Designing a minibinder for Immunity protein 50

The target is Immunity protein 50 from Clostridia: MWYDGIDRNTFIKQIYTKVPELLNVRIDAISLKRDGTEVSVVFDMPVYPDNPPEKWNGNNTVSIEISFFVISEFKLEMKDRYMYGNIDIFSHESKIKIVVDGSILCSFVAEAAVIQRMSAYIDTEI

The starting binder is: FDFFEFLLDELADILDDAYRIIDDPDNGQALIILKSEEGAKKLKDKLREILEERLDDDYSYFLVLAPNDVRTEEGIRDGFLVVVDIREVQ

Predicted starting complex, target first:
């Protein structure tokens, strides 16, 4: 699963009976931070949780932020101003490889990753 | 309780050997790049001990050590990154 190597992944496994694959998701931000040491990726989950916490009642969309640390081989090409794509996160030679393929092309390698937060909101476009 | 102020007081000797300290208390995050793996491991182990003893159950922590080269005035040097990240449990 794409989240297996990511720290702080207990909550996502509790709110989904099956955590979805990240296919054609809306990407809000990709940020290169901390003098190139960190990349933050913010995107919407493709499916609303089937077991959400009560405080999320009334919402229809979940945003997630993942931080990646000790970055190498960072590449980004933006084909369109509306950022969407498939996000693949997998173990590669004891490191984490991230590949985004869609209206943007992004890839990088990281030593560690953590889910920073998940937040629910209303998206009127769905 | 100001965790980052406590860090500076308790761990000053280890942090004197840092190439770089990036602190972001508003986001509960600190990144420390140390000159030796032994110093970085000691920092990580002490941070874990402090967090396990003192961190409220409403909070979780993420703590990792990884090699991270650093550019210095004398060129590129081996470095060792420790990341500590504290967030309210969801």
């Amino acid at each position: 699963m794409w989240y297996d190597g990511i720290d702080r992944n207990t909550f996502i496994k509790q709110i989904y009976t099956k955590v979805p694959e990240l296919l054609n998701v809306r990407i809000d931000a990709i940020s290169l931070k901390r003098d190139g040491t960190e990349v933050s990726v913010v995107f919407d989950m493709p499916v609303y949780p089937d077991n959400p916490p009560e405080k999320w009642n009334g919402n229809n969309t979940v945003s997630i932020e993942i931080s990646f640390f000790v970055i190498s081989e960072f590449k980004l090409e933006m084909k369109d101003r509306y950022m969407y794509g498939n996000i693949d996160i997998f173990s590669h030679e004891s490191k984490i490889k991230i590949v985004v393929d869609g209206s943007i092309l992004c890839s990088f390698v990281a030593e560690a990753a953590v889910i920073q937060r998940m937040s629910a909101y209303i998206d009127t476009e769905i | 309780f100001d965790f980052f102020e406590f860090l500076l007081d308790e761990l000053a000797d280890i942090l004197d050997d840092a190439y770089r300290i990036i602190d972001d208390p508003d986001n509960g995050q600190a990144l420390i790049i140390l000159k030796s793996e032994e110093g970085a491991k000691k920092l990580k182990d002490k941070l874990r001990e402090i967090l396990e003893e003192r961190l409220d159950d409403d909070y979780s922590y993420f703590l990792v050590l990884a090699p991270n080269d650093v550019r210095t005035e004398e060129g590129i040097r081996d470095g060792f990154l420790v990341v500590v990240d504290i967030r309210e449990v969801q």

All structures and binding outcomes here are computed predictions, with no affinity measurements behind them.

What does R20Q/V64F do to the starting binder? It gives a predicted gain and becomes the current lead. The binder gives up Arg20's salt bridge to target Asp35, while its Phe64 covers target Glu111 as well as the Ala112 that valine reached. The broader ring may outweigh the lost charge pair, though neither replacement is tested alone.

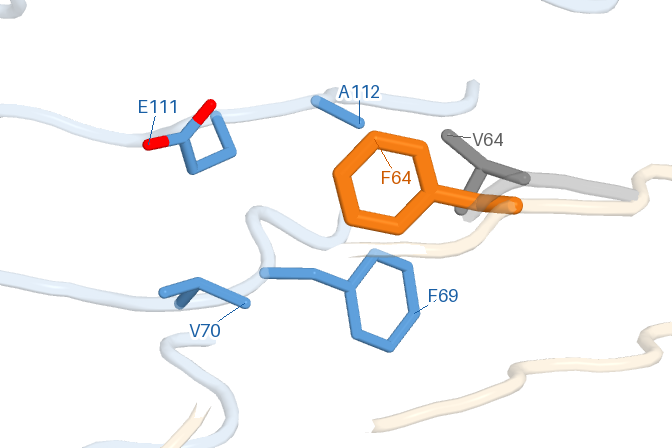
V64F near target Glu111 and Ala112, with the old side chain gray, the new one orange and target residues blue. Each close-up shows one of several predicted models, with close polar atoms joined by dashes; the text goes by what most predictions agree on, which may be fewer bonds.

How does Q29R/R87N compare? Predicted binding is essentially unchanged, so the current lead stays. Binder Arg29 adds a salt bridge to target Glu38 and hydrogen bonds to Ser67 and Gln116, but binder Asn87 lacks arginine's hydrogen bonds to Gln116. The effects may cancel.

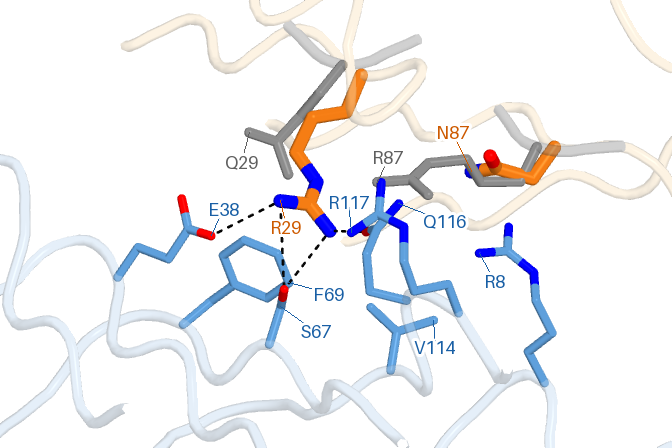
Q29R/R87N with target Arg8, Glu38, Ser67 and Gln116.

What comes of D23N/V70A/L81I/D85N? This design is predicted to bind better, and all four replacements carry forward. Binder positions 23 and 70 make no lasting contact, while Ile81 reaches target Val70 in addition to Thr37. Binder Asn85 trades aspartate's salt bridge with target Arg8 for a hydrogen bond and still bonds to Gln116. A neutral amide seems sufficient there, but the credit cannot be divided.

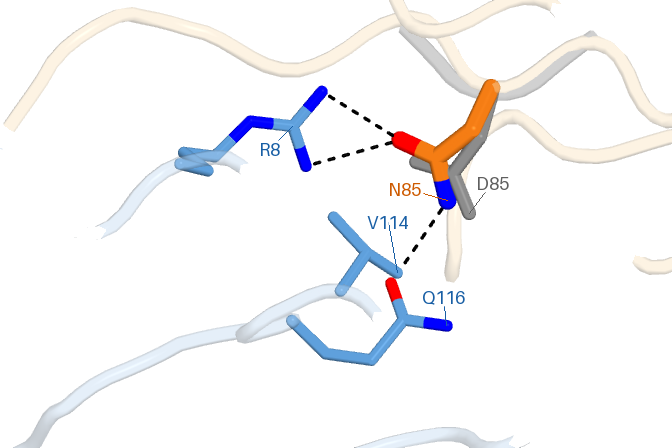
D85N beside target Arg8, Val114 and Gln116.

What about N27I/L31R/N85D? The result is a large predicted loss, with no reliable placement of the binder. In the current lead, Asn27 hydrogen-bonds to target Arg117, which isoleucine's side chain cannot do, and Leu31 lies against target Thr37 and Phe69, where a charge may be unwelcome. Aspartate at binder position 85 appeared in earlier leads, making it a less likely cause.

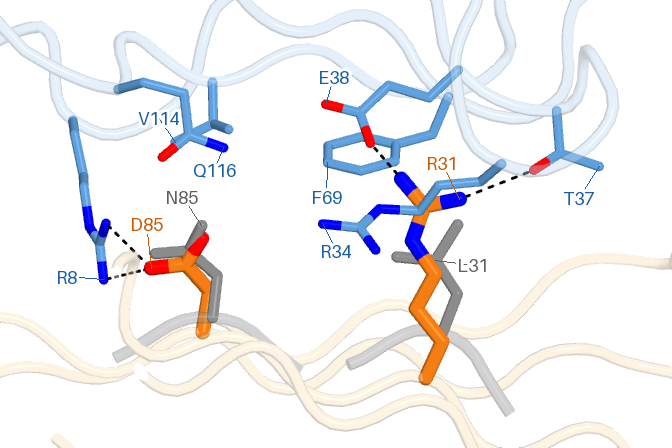
L31R/N85D among target Arg8, Thr37, Phe69 and Gln116.

Does L7V, in the binder's first helix, matter? Predicted binding stays about level, and leucine remains. Neither side chain has a steady contact with the target.

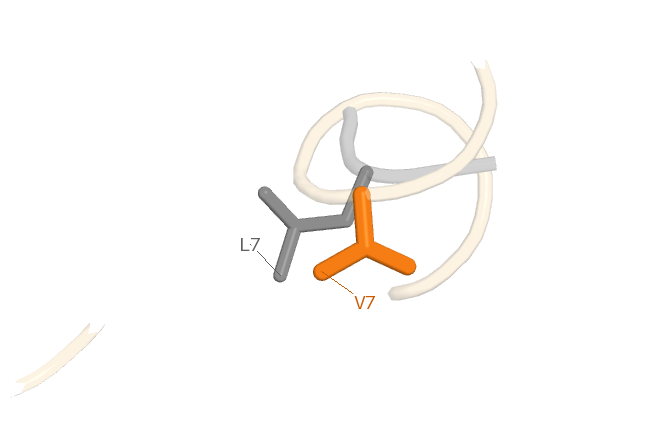
L7V, with no target residue near enough to draw.

How does P67R/I81F/V83I/R87W fare? It is predicted to bind much worse, and its position on the target is uncertain. The current lead sets Ile81 against target Thr37 and Val70, rests Val83 on target Phe69, and bonds Arg87 to target Gln116; its Pro67 only grazes the target. All four replacements add bulk, so crowding is plausible, but no single cause can be identified.

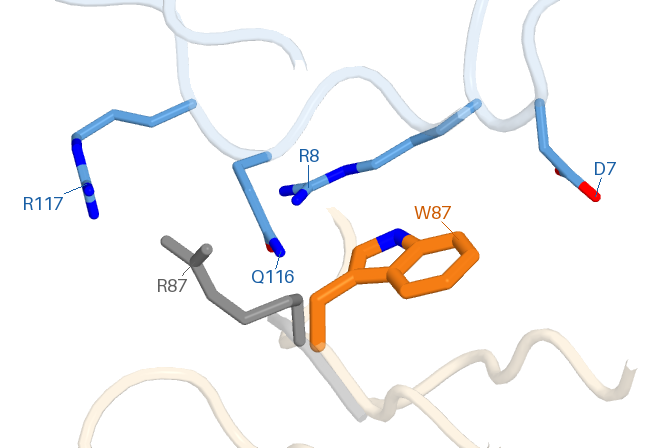
R87W near target Asp7, Arg8, Gln116 and Arg117.

What follows from S36T/Y61V/N68H? Predicted binding is improved, making this the current lead. Binder positions 36 and 61 contribute little or no contact before or after. At binder loop position 68, asparagine had no steady partner, whereas histidine hydrogen-bonds to the backbone of target Asp35 and leans against Asp35 and Val70. Its flat, polar ring is the likeliest contributor, though it arrives in company.

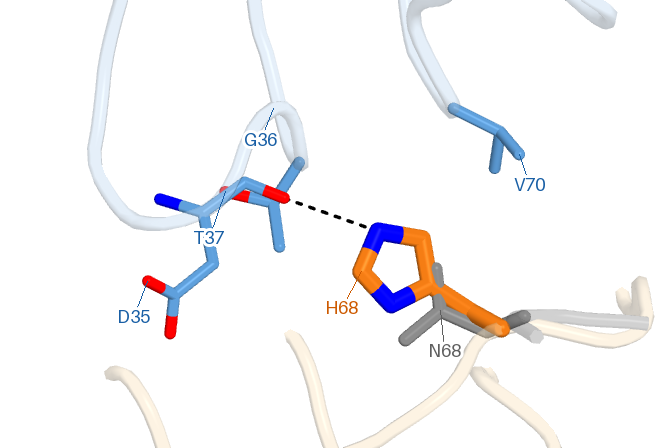
N68H beside target Asp35, Gly36, Thr37 and Val70.

Where does Q29S/F62I/R71L leave the binder? Predicted binding is sharply reduced, and no dependable complex emerges. In the current lead, Gln29 hydrogen-bonds to target Glu38 and Gln116, Phe62 spans target Asp7, Phe69 and Val114, and Arg71 forms a salt bridge with target Asp35. Losing reach, an aromatic ring and a positive charge together could undermine all three attachments.

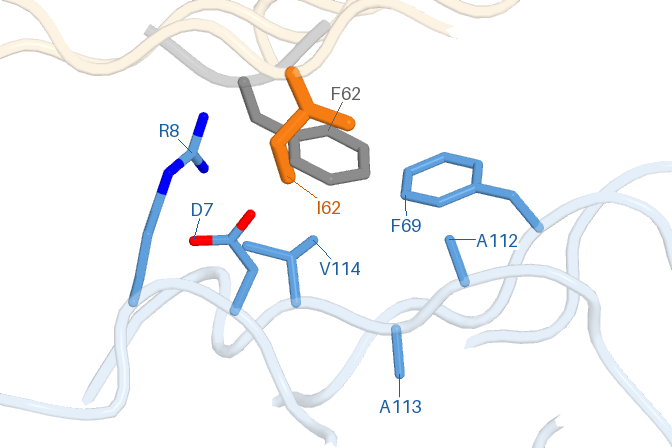
F62I among target Asp7, Phe69 and Val114.

What does L7V do in this newer lead? Again there is no appreciable predicted change, and it is not kept. Binder position 7 still has no lasting target partner.

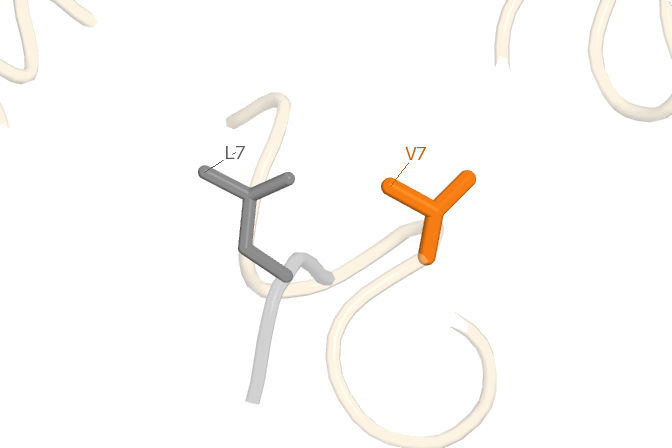
L7V with the old binder laid onto the new pose and no target residue close enough to draw.

What is the effect of F62V/N85D? It brings a large predicted loss. Binder Val62 still meets target Asp7 and Val114 but no longer reaches Phe69. Binder Asp85 restores the salt bridge to target Arg8, while binder Asn27 and Gln29 lose their hydrogen bonds to target Arg117 and Gln116, respectively. The missing ring is a reasonable suspect, although the pair leaves that open.

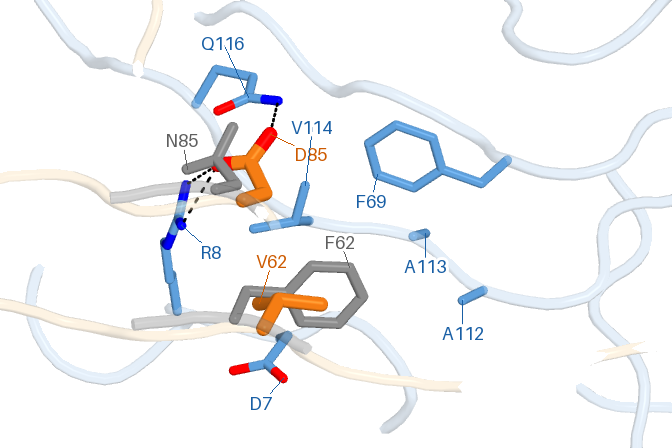
F62V/N85D with target Asp7, Arg8, Phe69, Val114 and Gln116.

How does the binder respond to D26E/Q29E/I33F/N85F? This design is predicted to bind far worse and cannot be placed with confidence. Binder Asp26 and Ile33 only skim the target in the current lead. Glutamate at binder position 29 would face the like charge of target Glu38, and phenylalanine at 85 cannot supply asparagine's side-chain hydrogen bonds around target Arg8 and Gln116. Either could contribute.

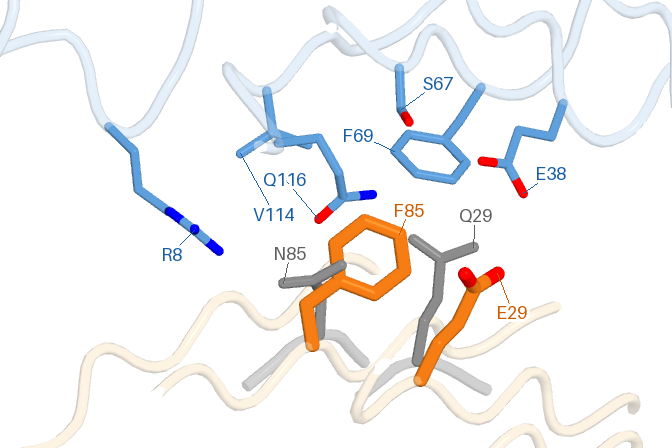
N85F/Q29E near target Arg8, Glu38 and Gln116.

What happens with V83L, on the binder's fourth strand? Predicted binding is reduced. Leucine still meets target Phe69, but binder Phe62 loses that contact, and binder Leu31 and Ile81 both leave target Thr37. The longer side chain appears to disturb its neighbors' fit.

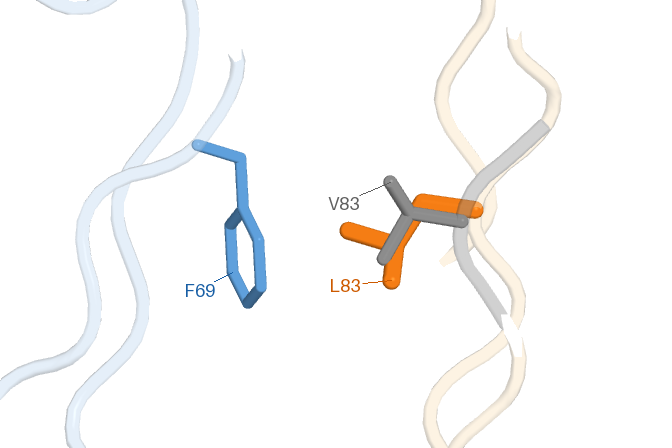
V83L next to target Phe69.

What does Q20E do on the binder's first strand? It yields a predicted gain and becomes the current lead. Glutamine merely brushed target Arg34 and Asp35, whereas glutamate lies along Arg34 and forms a salt bridge with it. That attraction apparently outweighs the nearby negative charge of Asp35.

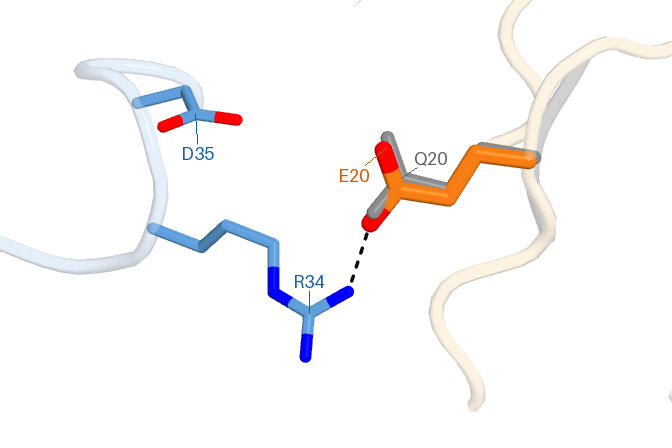
Q20E beside target Arg34 and Asp35.

And V83Y? The predicted loss is large. Tyrosine keeps the contact with target Phe69, but binder Asn27 loses its hydrogen bond to target Arg117. The contacts alone hardly explain so large a drop; taken with the leucine result, it suggests that position 83 has little spare room.

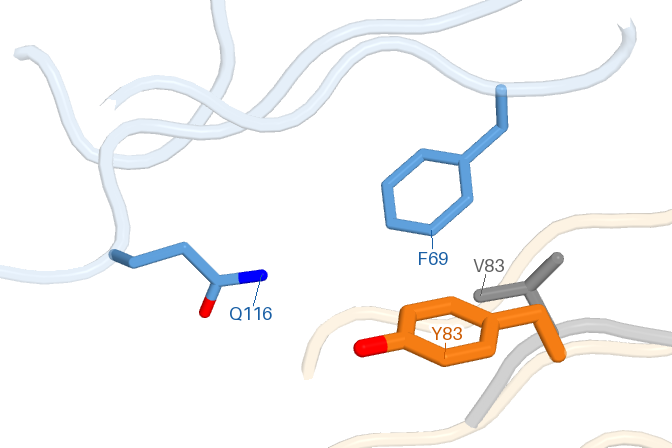
V83Y with target Phe69 and Gln116.

How does D26E/F62Y turn out? It is predicted to bind worse. Binder position 26 only grazes target Arg117 with either acid. Binder Tyr62 retains target Asp7 and Phe69 but loses Val114, and binder Ser60 no longer nestles against target Arg8. The added hydroxyl may shift the ring on this largely nonpolar patch, though D26E cannot be excluded.

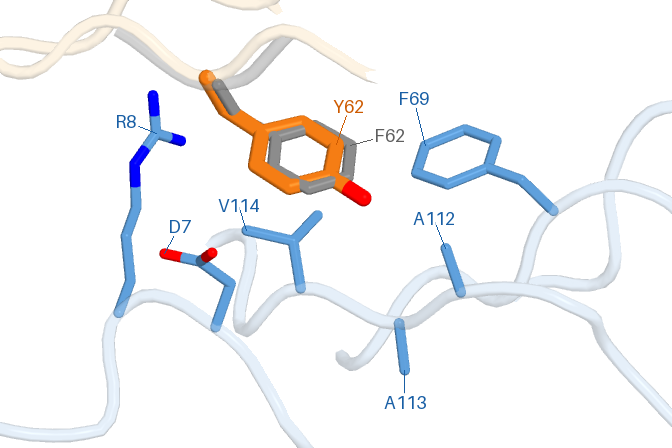
F62Y among target Asp7, Arg8, Phe69 and Val114.

What changes with H68R? Predicted binding is greatly reduced. Binder Arg68 preserves the hydrogen bond to the backbone of target Asp35 and the contact with Thr37, but loses Val70. Since asparagine had no steady contact here when histidine replaced it, the ring's shape may matter as well as hydrogen bonding.

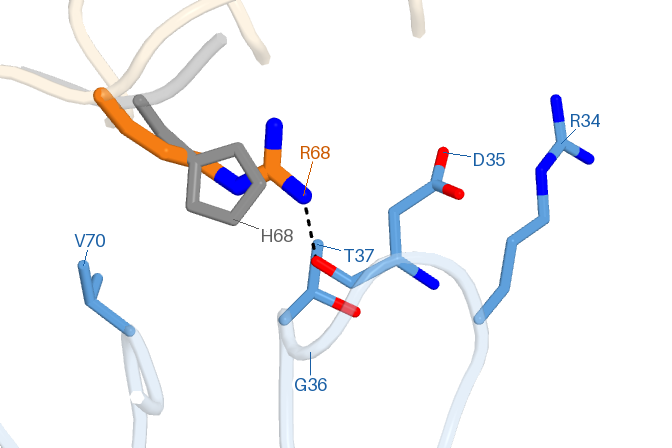
H68R near target Asp35, Thr37 and Val70.

What results from R71N, in the same binder loop? A large predicted loss follows. The short, neutral asparagine scarcely reaches target Asp35, so the salt bridge disappears. Binder His68 also loses its bond to that residue's backbone, and binder Ile81 leaves target Thr37, suggesting that Arg71 helps seat this whole region.

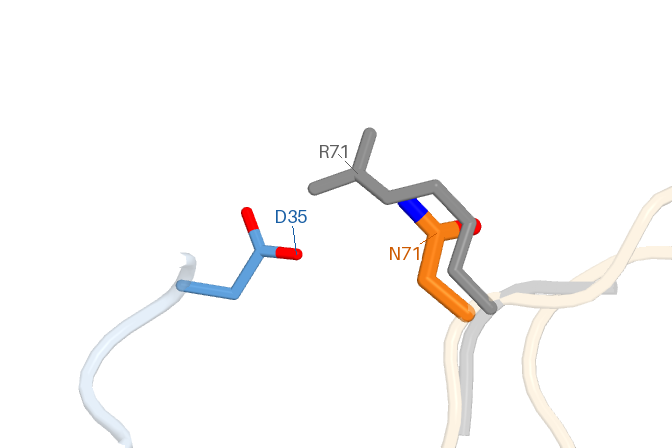
R71N beside target Asp35.

The best design overall carries Q20E, D23N, S36T, Y61V, V64F, N68H, V70A, L81I and D85N. It has a confidently modelled interface and is predicted to bind far better than the starting binder.

Its sequence is: FDFFEFLLDELADILDDAYEIINDPDNGQALIILKTEEGAKKLKDKLREILEERLDDDYSVFLFLAPHDARTEEGIRDGFIVVVNIREVQ

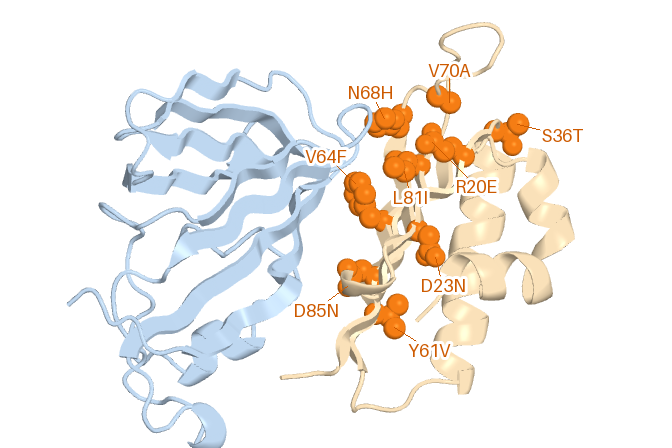
The final complex, with the target pale blue, the binder pale orange and side chains that differ from the start as orange spheres.

The predictions favor a closely fitted nonpolar center, with binder Phe62 across target Phe69 and Val114 and a small Val83 against Phe69. Binder Phe64 over target Glu111 and Ala112, and Ile81 against target Thr37, extend this surface, though both arrived alongside other replacements.

Around the target loop from Arg34 to Thr37, the predictions favor an acid at binder position 20 for Arg34, arginine at 71 for Asp35, and histidine at 68 for the Asp35 backbone and nearby Val70. With less direct evidence, they favor hydrogen-bonding side chains at binder positions 27, 29, 85 and 87, facing target Arg8, Glu38, Gln116 and Arg117. They argue against enlarging Val83, swapping His68 for arginine or replacing Arg71 with a short neutral residue, and every design that replaces Phe62 is predicted to bind worse.